Side-chain replacements in a nanobody directed at a bacterial DUF4926 domain-containing protein

The nanobody covers a largely β-strand surface of this DUF4926 protein, with a hydrophobic middle, an acidic flank and a glutamine-rich patch nearby. All structures and changes in binding described here come from computation, not measurement.

Target: MKMFDVVASLQDLPQQQVVKGQVGTVVEELDNDHVLVEFADVNGVAYAIATIPMGQLMKLKHAPA

Starting nanobody: QVQLQESGGGLVQAGGSLRLSCAASEHSDSFIFMGWFRQAPGKEREFVAAITRLLGRAYYADSVKGRFTISRDNAKRTQYLQMSSLKPEDTAVYYCAATDKLTNALRAGNYAYWGQGTQVTVSS

In silico complex, binder last:
């Protein structure tokens, strides 16, 4: 996982205030197993900036046909 | 045990500037976030700004974006909050905070280490 990847949470992460399926953007690589993810609402207001293990995330693909 | 100490608070006129400092008693490579929260009388403690350990990436509350800048000096184990274009609404006790937990930087309850607070008063 790299900076600016779009990811979804695979499980509820209550300590991060993130629920399964919430979508965020990777904003920092912390170490080999962890990233910092920004979760924002539809108005672009962040509601979580959270450290998440990479194994709890799915990288999303967004490419036009 | 890490201890945090704020300094630089005071009285300033609206439109003025002030720089807060937060010194840590020892170096800690385990901190993920260092940040600032503030509390006005009768209100809940609110997020102001945070900075990450590795890249020094800064995050700000919408109410202070463009006016406040968080930075750090790792050699001095010190972080700074440069406040500009101050408004009376910025009047509060400002707290330095840090956390070594895998958690959400926007929530005060997720920070394990806190300073004593420094008063900032912005007169009209």
């Amino acid at each position: 996982m790299k900076m600016f990847d779009v990811v979804a949470s695979l499980q509820d992460l209550p300590q991060q205030q993130v629920v399964k399926g919430q979508v965020g953007t990777v904003v920092e690589e912390l170490d080999n197993d962890h990233v910092l993810v920004e979760f924002a609402d539809v108005n672009g207001v962040a509601y979580a900036i959270a450290t998440i293990p990479m194994g709890q995330l799915m990288k999303l693909k967004h490419a036009p046909a | 045990q890490v201890q945090l100490q704020e300094s630089g608070g005071g009285l300033v006129q609206a439109g003025g500037s002030l720089r807060l400092s937060c010194a840590a008693s020892e170096h800690s490579d385990s901190f993920i976030f260092m940040g600032w929260f503030r509390q006005a009388p009768g209100k809940e403690r609110e997020f102001v700004a945070a900075i990450t350990r590795l890249l020094g990436r800064a995050y700000y509350a919408d109410s202070v974006k463009g006016r406040f800048t968080i930075s750090r000096d790792n050699a001095k184990r010190t972080q700074y909050l440069q406040m500009s274009s101050l408004k009376p609404e910025d009047t509060a006790v400002y707290y330095c905070a840090a956390t070594d937990k895998l958690t959400n930087a926007l929530r005060a309850g997720n920070y394990a280490y806190w300073g004593q607070g420094t008063q900032v008063t912005v007169s009209s």

Numbering runs sequentially along each chain, without an antibody scheme. Initially, the binder's CDR2 lies over target Val27, Glu28 and Leu30, and CDR1 touches target Leu36 and Thr51. CDR3 follows the target from Ala46 to Thr51, pairing with its backbone, and reaches Gln16 and Gln17. Every replacement is made in the binder, and each step is built on and compared with the best design so far.

Step 1. With L102I + T103H in CDR3, the target is predicted to be engaged about as well as before. Ile102 trades leucine's packing on target His34 and Thr51 for a backbone hydrogen bond to Thr51. His103 keeps the main-chain pairing with Thr51, which needs no particular side chain, and reaches target Gln15 and Gln16. The starting design is retained.

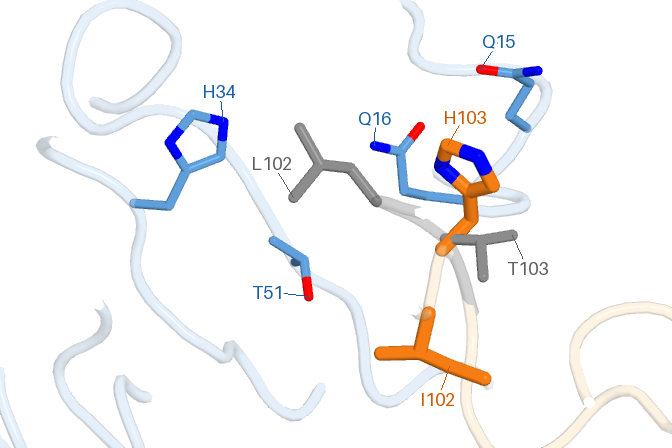
L102I + T103H near target Gln15, Gln16, His34 and Thr51, with old side chains gray, new ones orange and target residues blue. The close-ups each come from a single predicted structure, whose polar contacts are dashed; only those that persist from model to model count as bonds in the text.

Step 2. The Y59F + L106I variant is predicted to bind about as strongly as the starting design. In CDR2, Phe59 preserves the packing on target Val27, Leu36 and Ile49 and adds Glu38, suggesting that the tyrosine hydroxyl is dispensable here. In CDR3, Ile106 still covers target Tyr47 to Ile49 but loses Ala46. Neither replacement is kept.

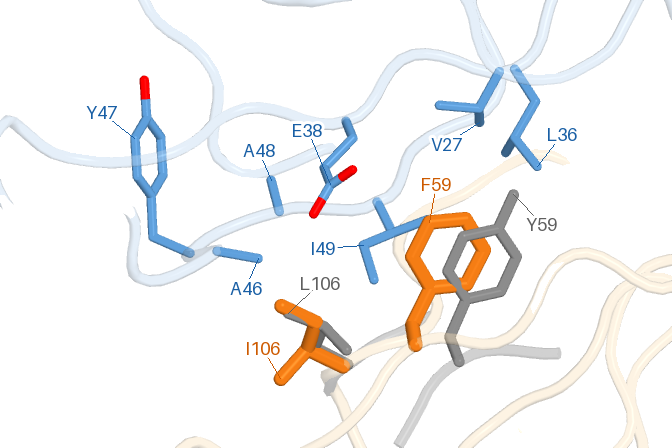
Y59F + L106I with target Val27, Leu36, Glu38 and Ala46 to Ile49.

Step 3. Y59K + N110R appears detrimental to predicted binding. The pair removes a ring from target Val27, Leu36 and Ile49 and a CDR3 amide that hydrogen-bonds to target Gln17. The variant cannot be placed reliably, so its new contacts are unknown, and it is discarded.

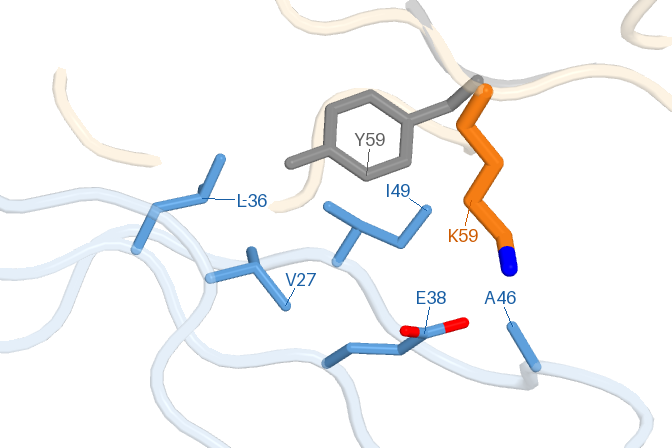
Y59K laid onto the earlier pose, near target Val27, Leu36 and Ile49.

Step 4. R57P + N104E is expected to lower affinity. In CDR2, Arg57 had rested on target Val27. In CDR3, Asn104 had packed on target Gln16 and Ala48 and hydrogen-bonded to Gln17 and the Ile49 backbone. Proline restricts the main chain and glutamate lacks an amide donor, but with no dependable pose either explanation is conjecture. Both are dropped.

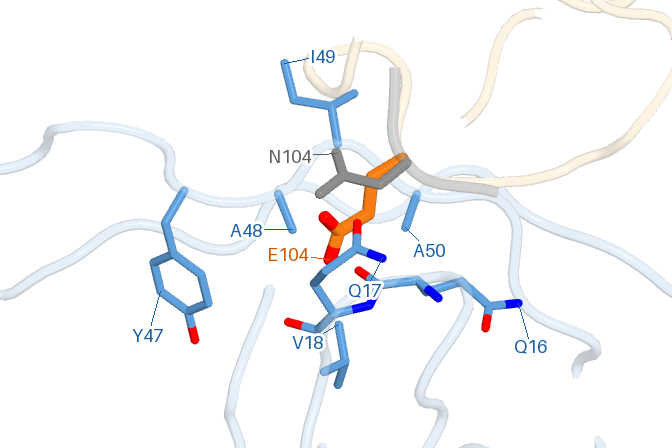
N104E laid onto the earlier pose, near target Gln16, Gln17, Ala48 and Ile49.

Step 5. With Y59K alone, the target is predicted to be engaged less well, and the placement is again uncertain. Lysine is thus unfavorable even without N110R, probably because a flexible, charged side chain covers target Val27, Leu36 and Ile49 less well than a ring. Binder Tyr59 stays.

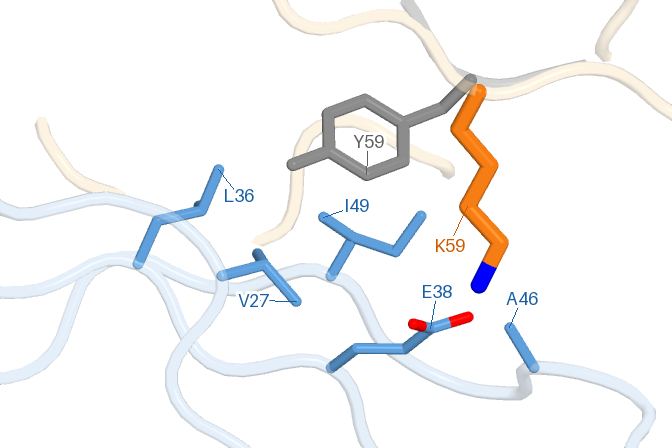
Y59K overlaid on the earlier pose, beside target Val27, Leu36, Glu38 and Ile49.

Step 6. The I32L + T103I variant is predicted to bind about as strongly as the starting design. In CDR1, Ile32 only grazes target Thr51, and leucine finds no lasting contact. Ile103 loses the hydrogen bonds to Thr51 but packs on target Gln15 and Gln16, which may compensate. The pair is not kept.

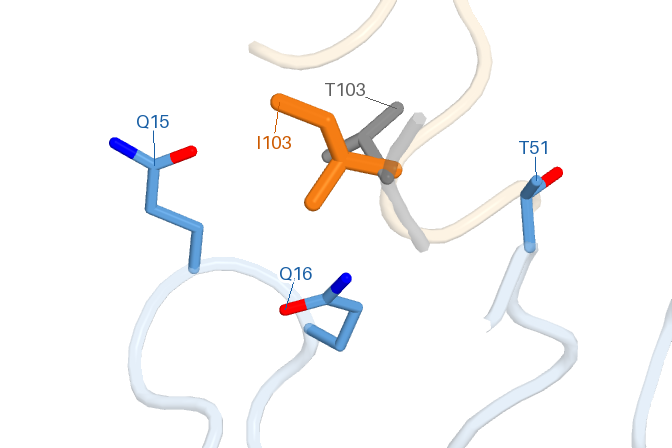
T103I with target Gln15, Gln16 and Thr51.

Step 7. L102D + A105M in CDR3 appears beneficial to predicted binding. Asp102 hydrogen-bonds to target His34 and Thr51, polar residues on which leucine merely packed. Met105 retains alanine's backbone pairing with target Ile49 and adds nonpolar packing against it. Either could account for the gain, and both enter the best design so far.

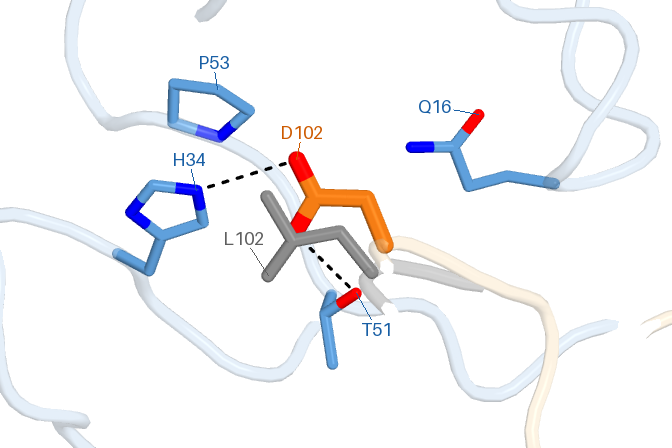
L102D with target Gln16, His34, Thr51 and Pro53.

Step 8. L106Y is expected to lower affinity. Tyrosine covers the same target stretch as leucine, Ala46 to Ile49, and binder Arg107 gains a hydrogen bond to target Gln17, so the contacts do not explain the loss. Leucine is retained.

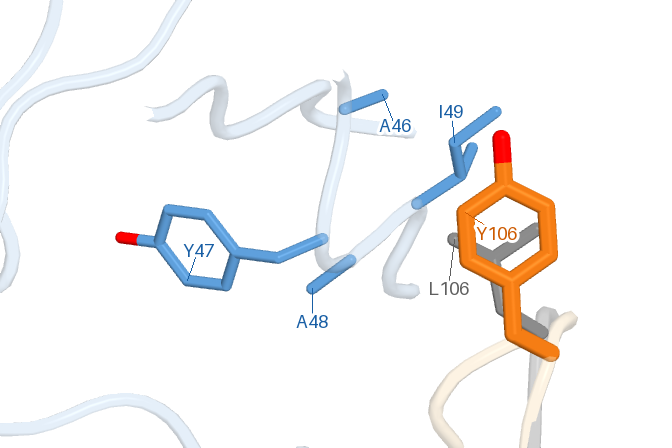
L106Y with target Ala46, Tyr47, Ala48 and Ile49.

Step 9. With R57E + N104S, the target is predicted to be engaged far less well, and no trustworthy pose emerges. Binder Arg57 by now lies against target Met3 and Glu28, where glutamate could be repelled. Serine may be too short for Asn104's hydrogen bonds to target Gln17 and the Tyr47 and Ile49 backbone. Neither is kept.

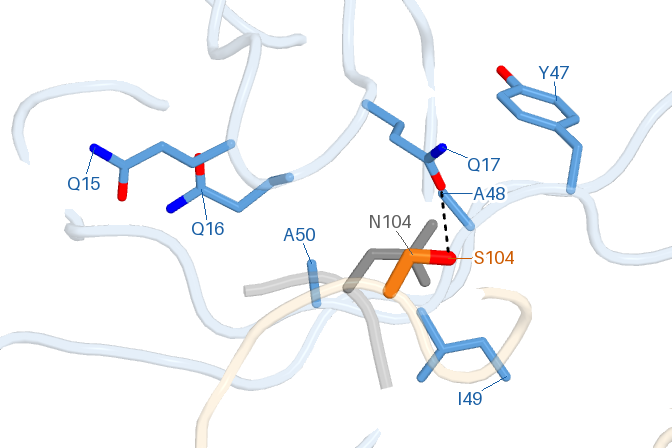
N104S with target Gln15 to Gln17 and Tyr47 to Ala50.

Step 10. The F33D + R57L variant is predicted to bind less strongly. In CDR1, aspartate gives up phenylalanine's packing on target Leu36 and Thr51. Leu57 still touches target Glu28, but loses Met3 and offers no complementary charge. Either change could be responsible, and both are dropped.

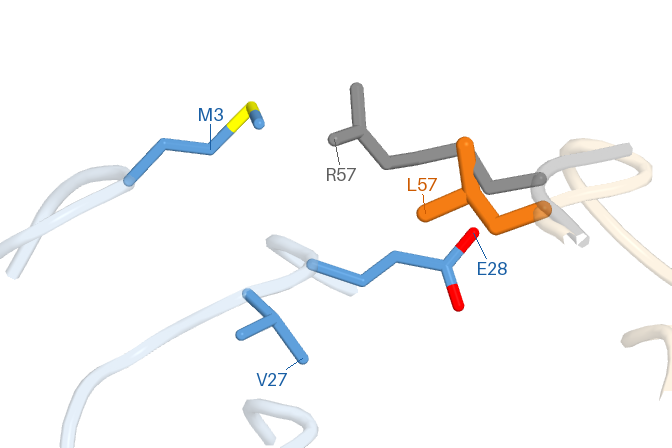
R57L with target Met3, Val27 and Glu28.

Step 11. F33Y + L55R appears beneficial to predicted binding. Tyr33 only brushes target Thr51, giving up phenylalanine's contact with Leu36. In CDR2, Arg55 keeps leucine's packing on target Glu28 and adds a hydrogen bond to the Glu29 backbone. A positive charge plausibly suits this acidic flank, although its effect is not isolated. Both are carried forward.

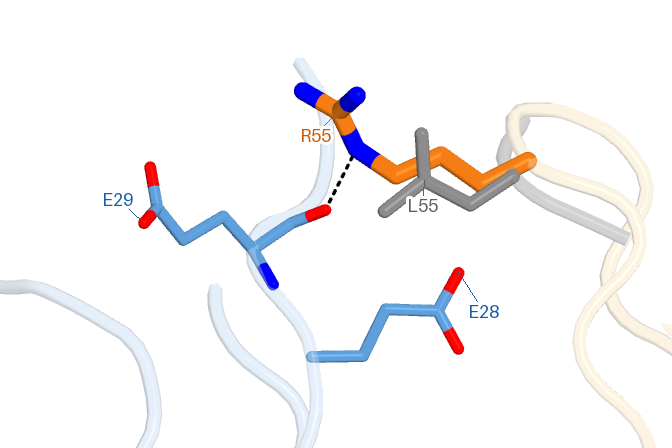
L55R with target Glu28 and Glu29.

Step 12. D102E + N104D is expected to lower affinity sharply. Glutamate lengthens the side chain that hydrogen-bonds to target His34 and packs on Thr51. Aspartate keeps Asn104's shape but cannot donate hydrogen bonds to the target backbone at Tyr47 and Ile49. These reasons are tentative because the pose is unresolved, and the pair is discarded.

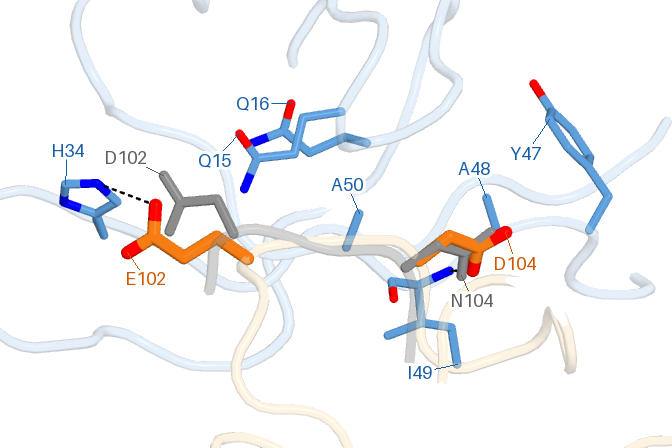
D102E + N104D with target Gln15, Gln16, His34 and Tyr47 to Ala50.

Step 13. With T103V, the target is predicted to be engaged far less well. Threonine's backbone pairing with target Thr51 gives way to glancing contacts, and binder Arg53 loses a salt bridge to target Asp31. Isoleucine also lost this pairing in step 6 without a net penalty, though in a different background, so the size of the loss is unexplained. Threonine stays.

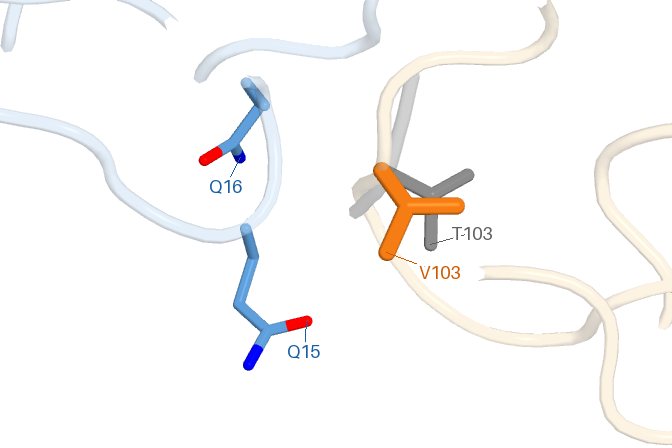
T103V with target Gln15 and Gln16.

Step 14. The Y33T + D102Q variant is predicted to bind far less strongly. Thr33 loses even tyrosine's light touch on target Thr51. Gln102 only skims the target, without aspartate's hydrogen bond to His34. Binder Arg53 and Leu54 also release target Asp31 and Leu30, respectively, suggesting a wider loosening. Neither replacement is kept.

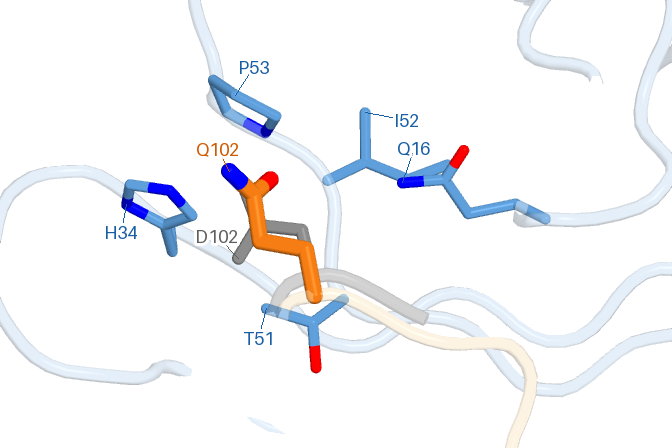
D102Q with target Gln16, His34 and Thr51 to Pro53.

Step 15. I32F appears beneficial to predicted binding. Isoleucine scarcely reaches target Leu30 and Thr51, whereas phenylalanine packs on both and on His34, probably filling space left open. Binder Arg57 gains a hydrogen bond to the target Val27 backbone, and binder Asp102 meets target Pro53, although the salt bridge to target Asp31 is lost. Phe32 joins the best design so far.

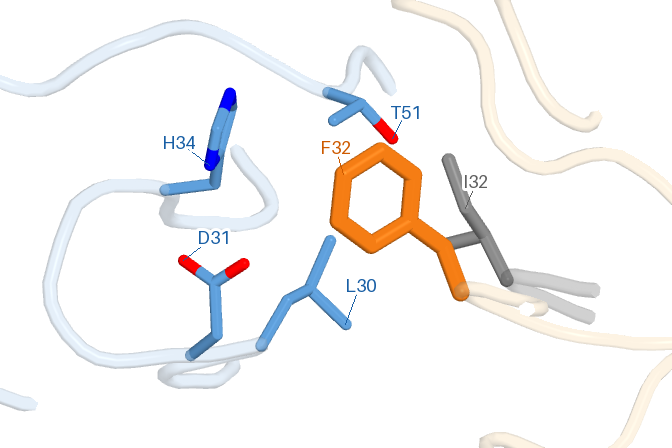
I32F with target Leu30, Asp31, His34 and Thr51.

Step 16. R53V + T103V is expected to lower affinity sharply. Neither arginine nor valine at CDR2 position 53 holds the target steadily, and Val103 keeps the backbone pairing with target Thr51. Binder Asn110 loses its packing on target Gln15, which hardly explains so large a drop. The result echoes step 13, and the pair is dropped.

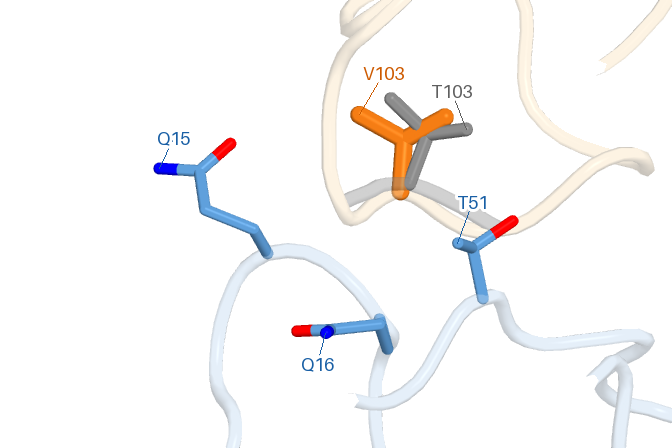
T103V with target Gln15, Gln16 and Thr51.

Step 17. With F32I + L54A, the target is predicted to be engaged far less well. Ile32 surrenders the ring's packing on target Leu30 and His34 and just touches Thr51. In CDR2, Ala54 packs on Leu30, which leucine only grazed. Step 15 points to the lost ring as a likely cause, though L54A may contribute. Neither is kept.

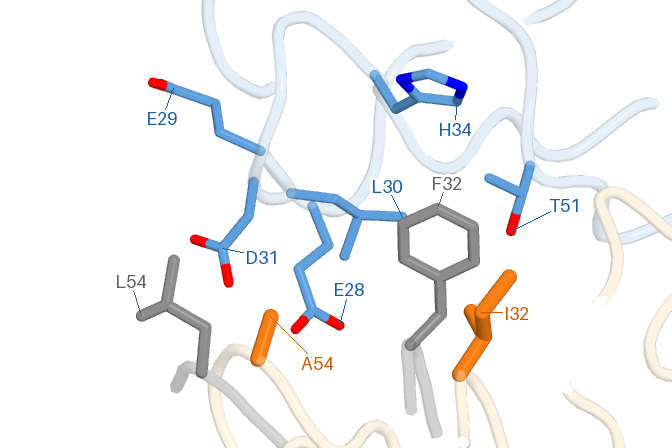
F32I + L54A with target Glu28 to Asp31, His34 and Thr51.

The best design overall is that of step 15, carrying I32F + F33Y + L55R + L102D + A105M. It is predicted to bind far better than the starting nanobody, with moderate confidence in the modelled interface.

Final nanobody: QVQLQESGGGLVQAGGSLRLSCAASEHSDSFFYMGWFRQAPGKEREFVAAITRLRGRAYYADSVKGRFTISRDNAKRTQYLQMSSLKPEDTAVYYCAATDKDTNMLRAGNYAYWGQGTQVTVSS

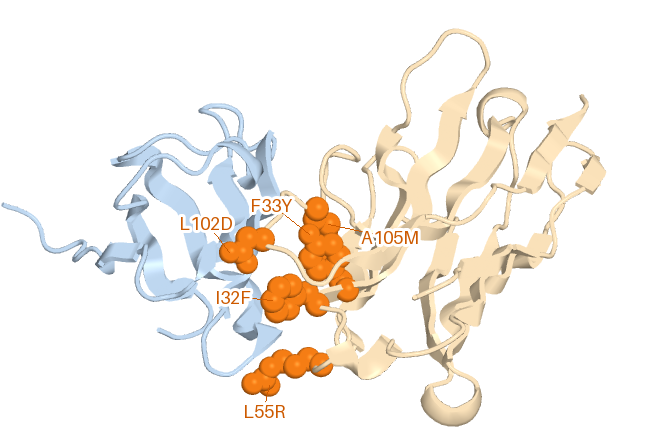
The final complex, with the target pale blue, the binder pale orange and side chains that differ from the start as orange spheres.

The predictions favor a binder whose CDR3 pairs with the target backbone through Thr103 and Met105, with Asn104 hydrogen-bonding to target Gln17, Tyr47 and Ile49. They favor nonpolar cover of the middle: Phe32 on target Leu30, His34 and Thr51, a ring at binder position 59 on target Val27 and Leu36, and aliphatic side chains at binder positions 105 and 106 on target Ile49. Arginines at binder positions 55 and 57 appear to suit the acidic flank, with Arg55 forming a salt bridge to target Glu29 in the final model. Binder Asp102 and Tyr33 are supported only as members of pairs.

The clearest replacements to avoid are Y59K, L106Y and, in the later designs, T103V. Every variant that replaces binder Arg57 or Asn104, lengthens Asp102 or removes the ring at position 33 also lowers predicted binding, although each carries a second replacement that may share the blame.